The surface that the binder covered was mostly one exposed loop of the target, where an isoleucine and prolines lay among asparagines, next to a helix bearing charged side chains. The target was a type III toxin-antitoxin system ToxN/AbiQ family toxin from Treponema sp., and the binder was a helical miniprotein of 85 residues. Every structure and outcome here was computed, and none was measured in an assay.

The target sequence: MELRYLSQLFYNKYKDCTEILNKGETRPYIILIIEVENKKFAIPIRTNLHKSIDCYESNPQTNSGLDYTKSVVISKEEYIDTTRYPEIEHKEFNYIKFKEKEIKLAFEKFVNDYKKDVIRHNKNPNIPANPRFQYCTLQYFKKELGLE

The starting design: NDDEEDKEIKKQLKAFKKALKKFVKENGKDFDAAQLKELRKMMGPKLAKALSKASDEDFADFLDFLDWADDDEEQLETVKKIKAQ

The predicted pose of the binder on its target:
Amino acid sequence: MELRYLSQLFYNKYKDCTEILNKGETRPYIILIIEVENKKFAIPIRTNLHKSIDCYESNPQTNSGLDYTKSVVISKEEYIDTTRYPEIEHKEFNYIKFKEKEIKLAFEKFVNDYKKDVIRHNKNPNIPANPRFQYCTLQYFKKELGLE
Amino acid sequence: NDDEEDKEIKKQLKAFKKALKKFVKENGKDFDAAQLKELRKMMGPKLAKALSKASDEDFADFLDFLDWADDDEEQLETVKKIKAQ
Repeated sequence: MELRYLSQLFYNKYKDCTEILNKGETRPYIILIIEVENKKFAIPIRTNLHKSIDCYESNPQTNSGLDYTKSVVISKEEYIDTTRYPEIEHKEFNYIKFKEKEIKLAFEKFVNDYKKDVIRHNKNPNIPANPRFQYCTLQYFKKELGLE
Repeated sequence: NDDEEDKEIKKQLKAFKKALKKFVKENGKDFDAAQLKELRKMMGPKLAKALSKASDEDFADFLDFLDWADDDEEQLETVKKIKAQ
């Protein structure tokens, strides 16, 4: 688990992906490797989280934390910025690190639930897609997730 | 008359959703073939007939949809689409 910015190359590649959170390339991401598709993921830290099962709150004072619905797949190492590091409070990052196992398990479940809904909807479009995933950024990574 | 059948299916959907919530609470959400057979028997006759040709896979997907769907018209339209397929 690492705290990183994403590179300019990443944001240029995905510039038309409206749901991907960008803050002038200063959005902090938690970089995870999970067993789902054996892929590296980045989960953004943001403020003004809505309560849901699809996030992990790390700072209740700012209503901030990890937003699983805005996660992205890191398919190339050059998509991670190596020239600088995000500055968040040490105790916020230490709290996230302390909860790493819980966060990984919850995020793995989220990614699997997303994949199941896509597969189910493709198989039977007469049953609507679950609105839980309506604005999920994983829609831009279906190839990397094995959903094409 | 289509309005009366639609009203009856909506009534049976409402009753079935209530029974389904209780069934999920007691058994979880991942149903085996025996549980799907039991759930089919819990539907009222108009709803059961409308979904009678749905495979167990499509029926399980419909049950999952009912767990999160709030709109009665969307539920009815989904039943009609499954019936027509």

The binder met this surface mainly with its fourth and fifth helices. Each variant was built on the best design so far, which we'll call the parent, and compared with it.

We began with F65W, in the binder's fourth helix, where Phe65 rested against the target's Ile127 and Pro128. What this mutation did, basically, was boost predicted binding a great deal. Trp65 kept both partners, probably covering them more fully with its larger ring. Nearby, the binder's Thr78 reached Pro128, while its Trp68 left the target's Pro128 and Ala129 and picked up Arg132. This variant became the parent.

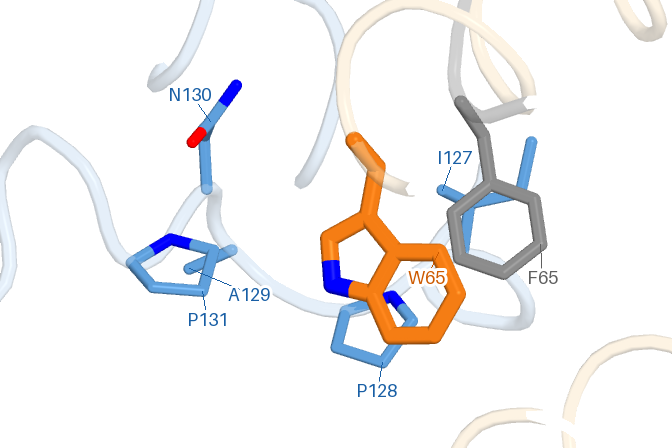
F65W beside target residues Ile127 through Pro131, with the old side chain in gray, the new one in orange and the target's residues in blue. Throughout, dashed lines are the polar contacts of just the one model drawn; some don't hold up in repeat predictions, and the text doesn't count them.

One turn along the helix, W68Y replaced a ring that lay against the target's Ile53, Asn130 and Arg132. The modelled interface was plausibly less stable, so the parent stayed. Tyr68 gained the target's Pro131 but lost Ile53, and perhaps its polar hydroxyl made it a poorer partner for that hydrocarbon side chain.

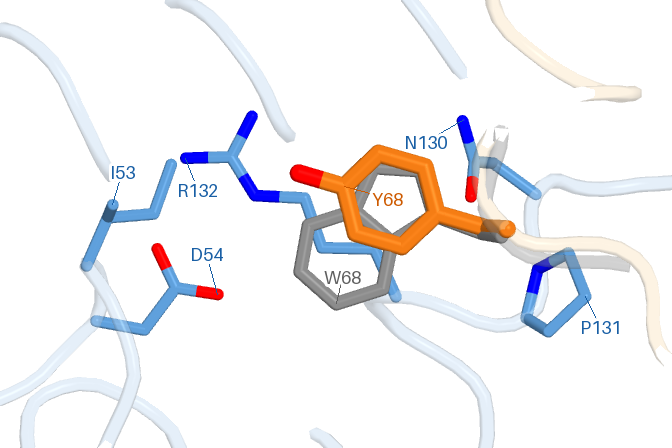
W68Y near the target's Ile53, Asn130, Pro131 and Arg132.

Next came D64T+W68F, changing that same tryptophan along with the binder's Asp64, which made a backbone hydrogen bond with the target's Asn130 and sat near its like-charged Asp117. The predicted effect on the binder's hold: tighter. Thr64 kept the bond without the charge, and Phe68 added Pro131 while retaining Ile53, Asn130 and Arg132. Less repulsion, a better-fitting ring or both could explain it. The pair was carried forward.

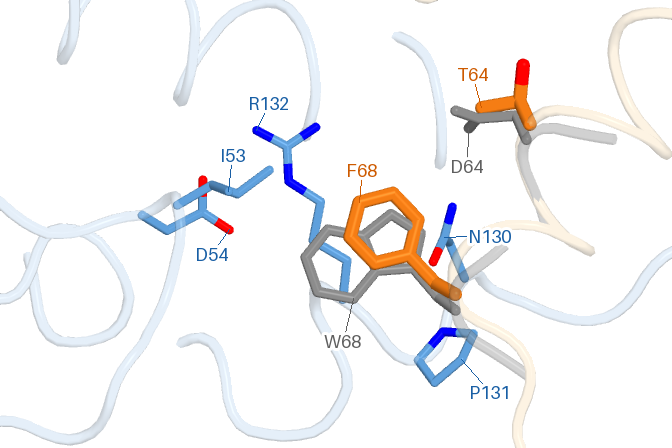
D64T+W68F with the target's Ile53, Asn130, Pro131 and Arg132.

T64L+Q85H changed the new threonine, bonded to the target's Asn130, and the binder's terminal Gln85, which hydrogen-bonded to the target's Asn126. What the pair did was sharply reduce predicted binding. Leu64 preserved the backbone bond, but His85 only grazed Asn126. Losing that polar link may have mattered, though the leucine could share the blame.

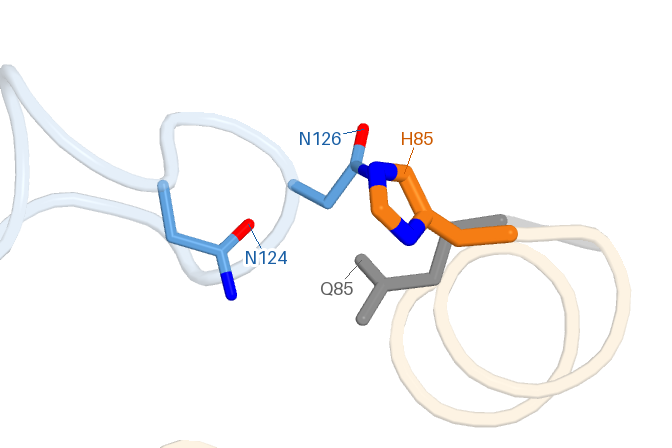
Q85H beside the target's Asn124 and Asn126.

W65F+K81R restored phenylalanine where Trp65 covered the target's Ile127 and Pro128, and changed Lys81, which leaned from the fifth helix onto the target's Asn126. The interface was predicted to be far less stable. No reliable bound arrangement emerged, so the new contacts were unknown, but the result fitted the earlier preference for tryptophan.

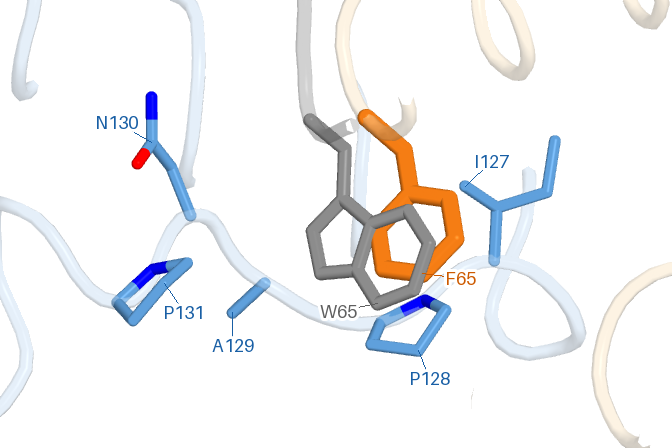
W65F alongside target residues Ile127 through Pro131.

K81E+I82M altered neighbours in the fifth helix, Lys81 on the target's Asn126 and Ile82 on its Ile127. The expected effect on the binder's grip: much looser. The binder could not be placed with confidence. One mutation reversed a charge and the other made a branched side chain long and flexible, and either might have unsettled the fit.

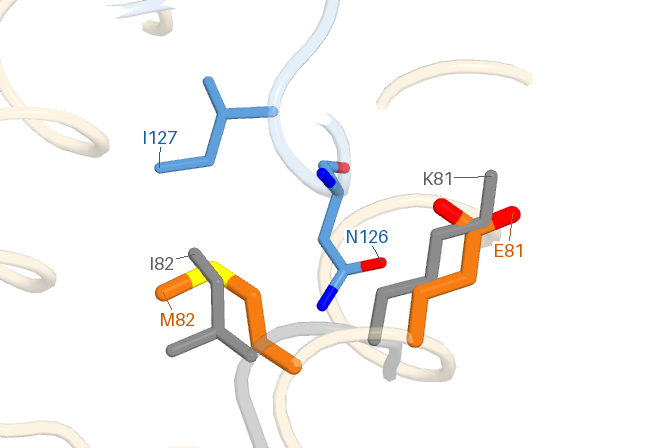
K81E+I82M facing the target's Asn126 and Ile127.

In E57L+K81R, the binder gave up Glu57, a fourth-helix residue salt-bridged to the target's Lys123, and again the lysine beside Asn126. Basically, this cut predicted binding severely. Leu57 found no lasting partner, while Arg81 stayed against Asn126 and even hydrogen-bonded to its backbone. The lost salt bridge was a plausible cause, although arginine was never tried alone.

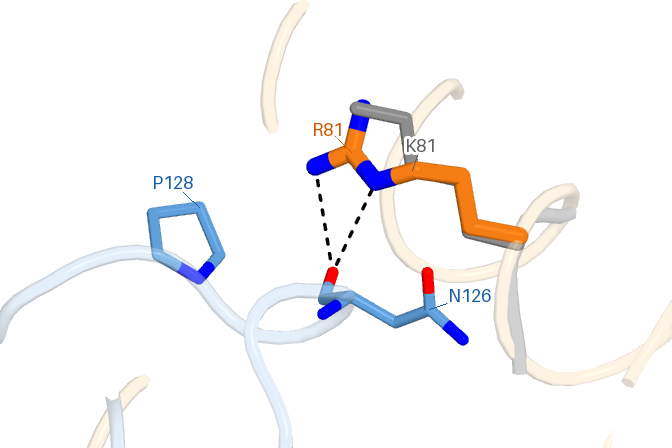
K81R near the target's Asn126 and Pro128.

F68L+K81E removed the ring nestled among the target's Ile53, Asn130, Pro131 and Arg132, and reversed the charge beside its Asn126. The computed interface came out much less stable, with no trustworthy geometry to inspect. Leucine may have been too small to span that patch, but Glu81 had also appeared in an earlier setback.

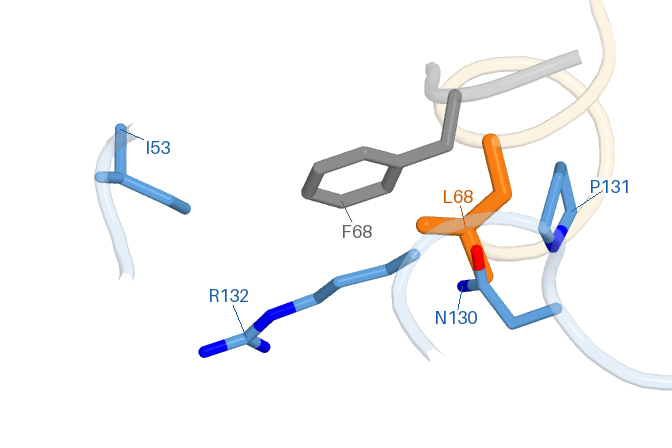
F68L, laid onto the earlier design's pose, with the target's Ile53, Asn130, Pro131 and Arg132.

K29Q+I82W involved a binder loop, where Lys29 formed a salt bridge with the target's Asp113 close to its positive Lys109 and Arg132, and also enlarged the isoleucine touching the target's Ile127. The predicted hold on the target: far looser. The binder's position was uncertain, so crowding by Trp82 and loss of the salt bridge both remained guesses.

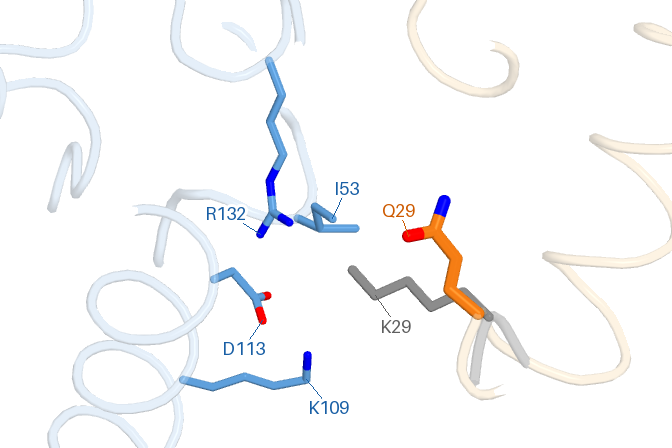
K29Q among the target's Ile53, Lys109, Asp113 and Arg132.

Then came K81L by itself, at the lysine lying against the target's Asn126. What it did was greatly reduce predicted binding, and no dependable placement remained. Here the loss belonged to position 81 alone. Lysine offers a long, flexible stem with a charged tip, which may have suited this polar edge better than a short, branched hydrocarbon.

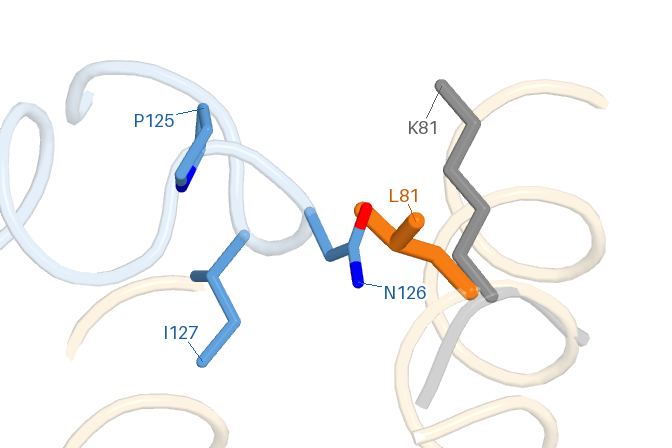
K81L, superimposed on the earlier design's pose, with the target's Pro125, Asn126 and Ile127.

E74Q neutralized Glu74, a fifth-helix residue resting on the target's Pro128. The modelled interface was plausibly about as stable as before. Gln74 made the same contact, suggesting that shape counted for more than charge against this proline. The parent kept its glutamate.

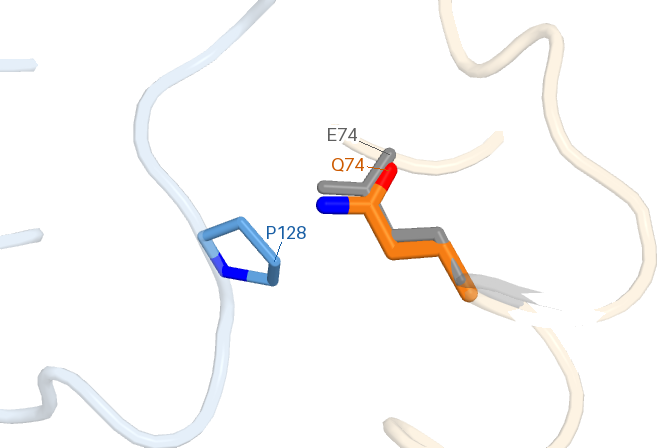
E74Q next to the target's Pro128.

F62E+F68Y changed two rings of the fourth helix: Phe62, which only brushed the target's Ile127, and Phe68, which spanned its Ile53 and Asn130 through Arg132. The computed effect on the hold: much looser. There was no convincing bound structure. Tyrosine had already fared poorly at 68, and a charge at 62 might have disturbed the binder's own packing.

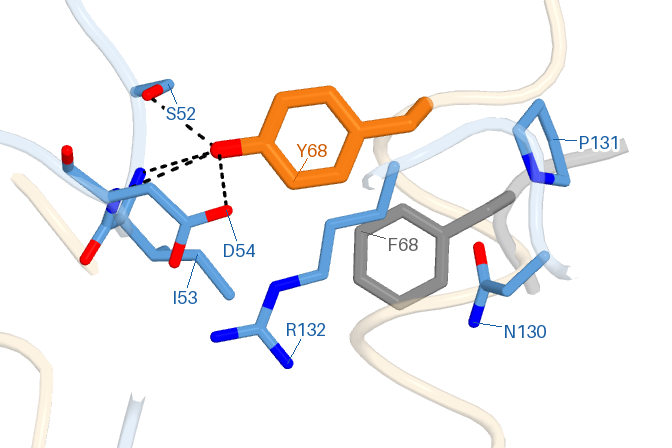
F68Y with target residues Ser52 through Asp54 and Asn130 through Arg132.

Q85E put an acid in place of the binder's terminal glutamine, hydrogen-bonded to the target's Asn126. What this did, basically, was reduce predicted binding. Glu85 still bonded to Asn126, so the contacts did not explain the decline.

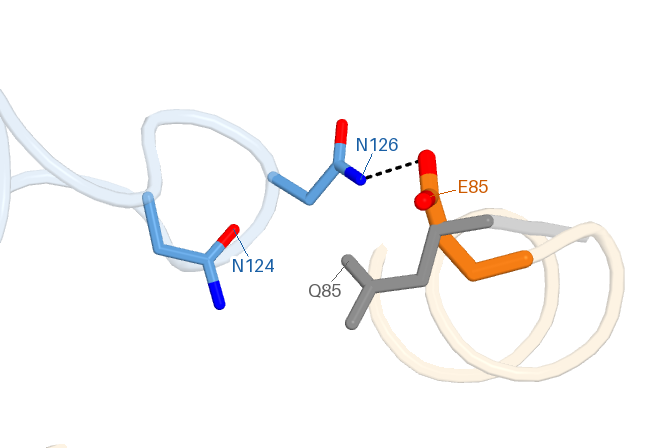
Q85E near the target's Asn124 and Asn126.

T64E+E74Q changed the threonine at the target's Asn130 together with the glutamate on its Pro128. The predicted interface was plausibly less stable. Gln74 stayed on the proline, while Glu64 traded the backbone bond with Asn130 for a salt bridge to the target's Lys116. Since E74Q alone had made little difference, that trade was the likelier cause.

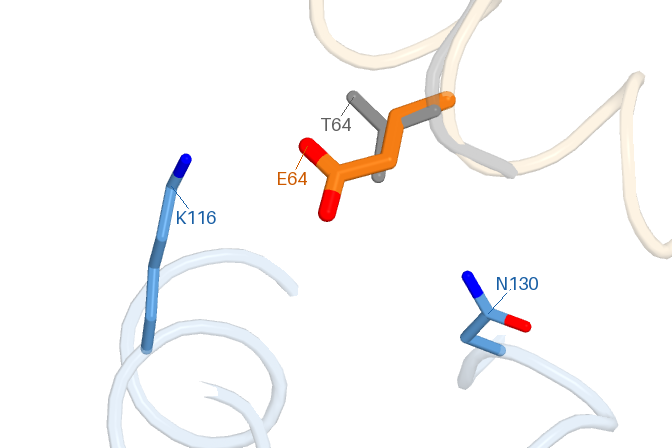
T64E with the target's Lys116 and Asn130.

A69V enlarged Ala69, in the binder loop after the fourth helix, which just skimmed the target's Pro131. The expected effect on the binder's grip: far looser. Val69 did settle against Pro131, but the binder's Glu74 came off the target's Pro128, and its Thr78 came off Ile127. The added bulk probably shifted the binder, buying a local contact at the fifth helix's expense.

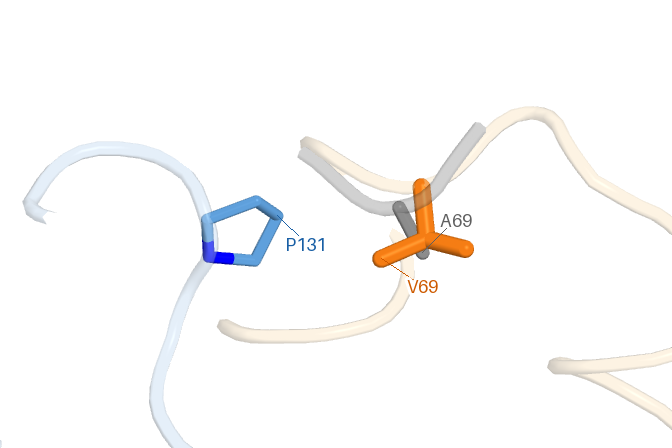
A69V beside the target's Pro131.

D3E+K29R changed Asp3, in the first helix and without a regular target partner, and Lys29, bridged to the target's Asp113 near its Lys109 and Arg132. What the pair did was boost predicted binding, and it became the parent. Glu3 still had no steady partner, and Arg29 only brushed the target's Ile53. Escaping the like charges may have outweighed the lost bridge, but neither mutation was tested alone.

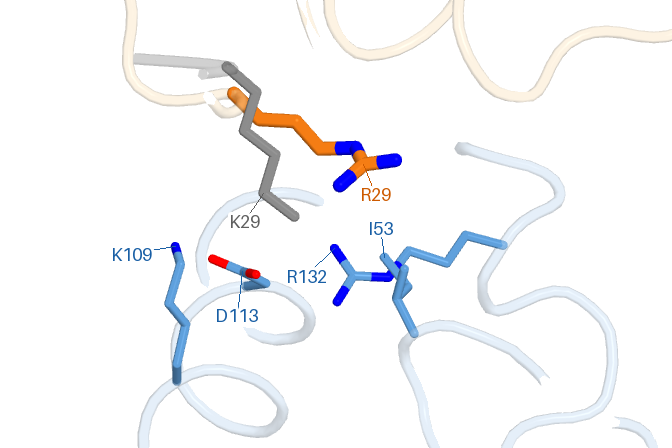
K29R among the target's Ile53, Lys109, Asp113 and Arg132.

On that parent, K81N+I82W shortened the lysine on the target's Asn126 and enlarged the isoleucine on its Ile127. The modelled interface was far less stable. Asn81 scarcely reached Asn126, and although Trp82 met Ile127, the binder's Thr78 lost that residue and its Gln85 lost the bond to Asn126. The bulky ring may have propped the helix away, with the shorter asparagine possibly contributing.

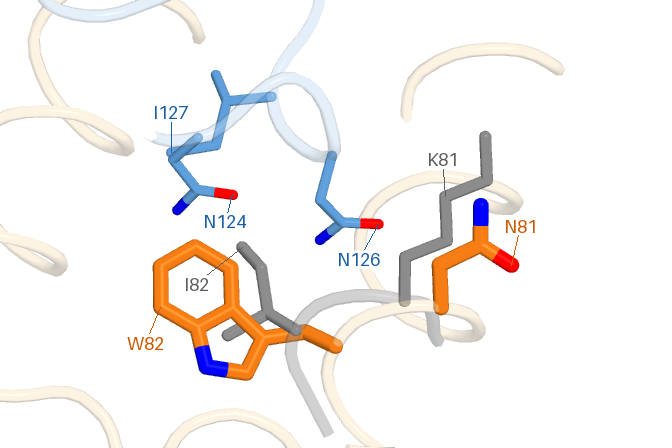
K81N+I82W facing the target's Asn124, Asn126 and Ile127.

So the best design carried D3E+K29R+D64T+F65W+W68F, and it was predicted to bind far better than the start, with a confidently modelled interface.

Its sequence: NDEEEDKEIKKQLKAFKKALKKFVKENGRDFDAAQLKELRKMMGPKLAKALSKASDEDFADFLTWLDFADDDEEQLETVKKIKAQ

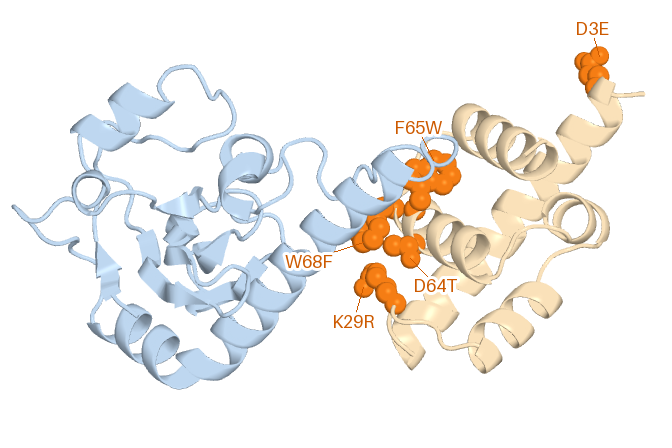
The whole final complex, with the target in pale blue, the binder in pale orange and the side chains that differ from the start as orange spheres.

What, then, did this target want? The predictions favored aromatic rings at the centre of the binder's face: tryptophan at 65 over the target's Ile127 and Pro128, and phenylalanine at 68 against its Ile53 and Asn130 through Arg132. That phenylalanine came paired with a neutral threonine at 64, which kept the backbone bond with Asn130. Along the fifth helix and tail, they favored keeping Thr78 and Ile82 on the target's Ile127, with a long Lys81 and a neutral Gln85 at its Asn126, while 74 accepted an acid or an amide. Around the rim, the binder's Asp30 paired with the target's Lys109, Asp58 bonded to Asn124, and Asp61 lay against Arg120.

The predictions argued against tyrosine at 68, valine at 69, leucine at 81 and glutamate at 85. With less certainty, because the mutations came in pairs, they also discouraged an acid at 62 or 64, tryptophan at 82 and the loss of Glu57. Overall, they favored covering the loop's nonpolar centre while leaving the fifth helix seated against it.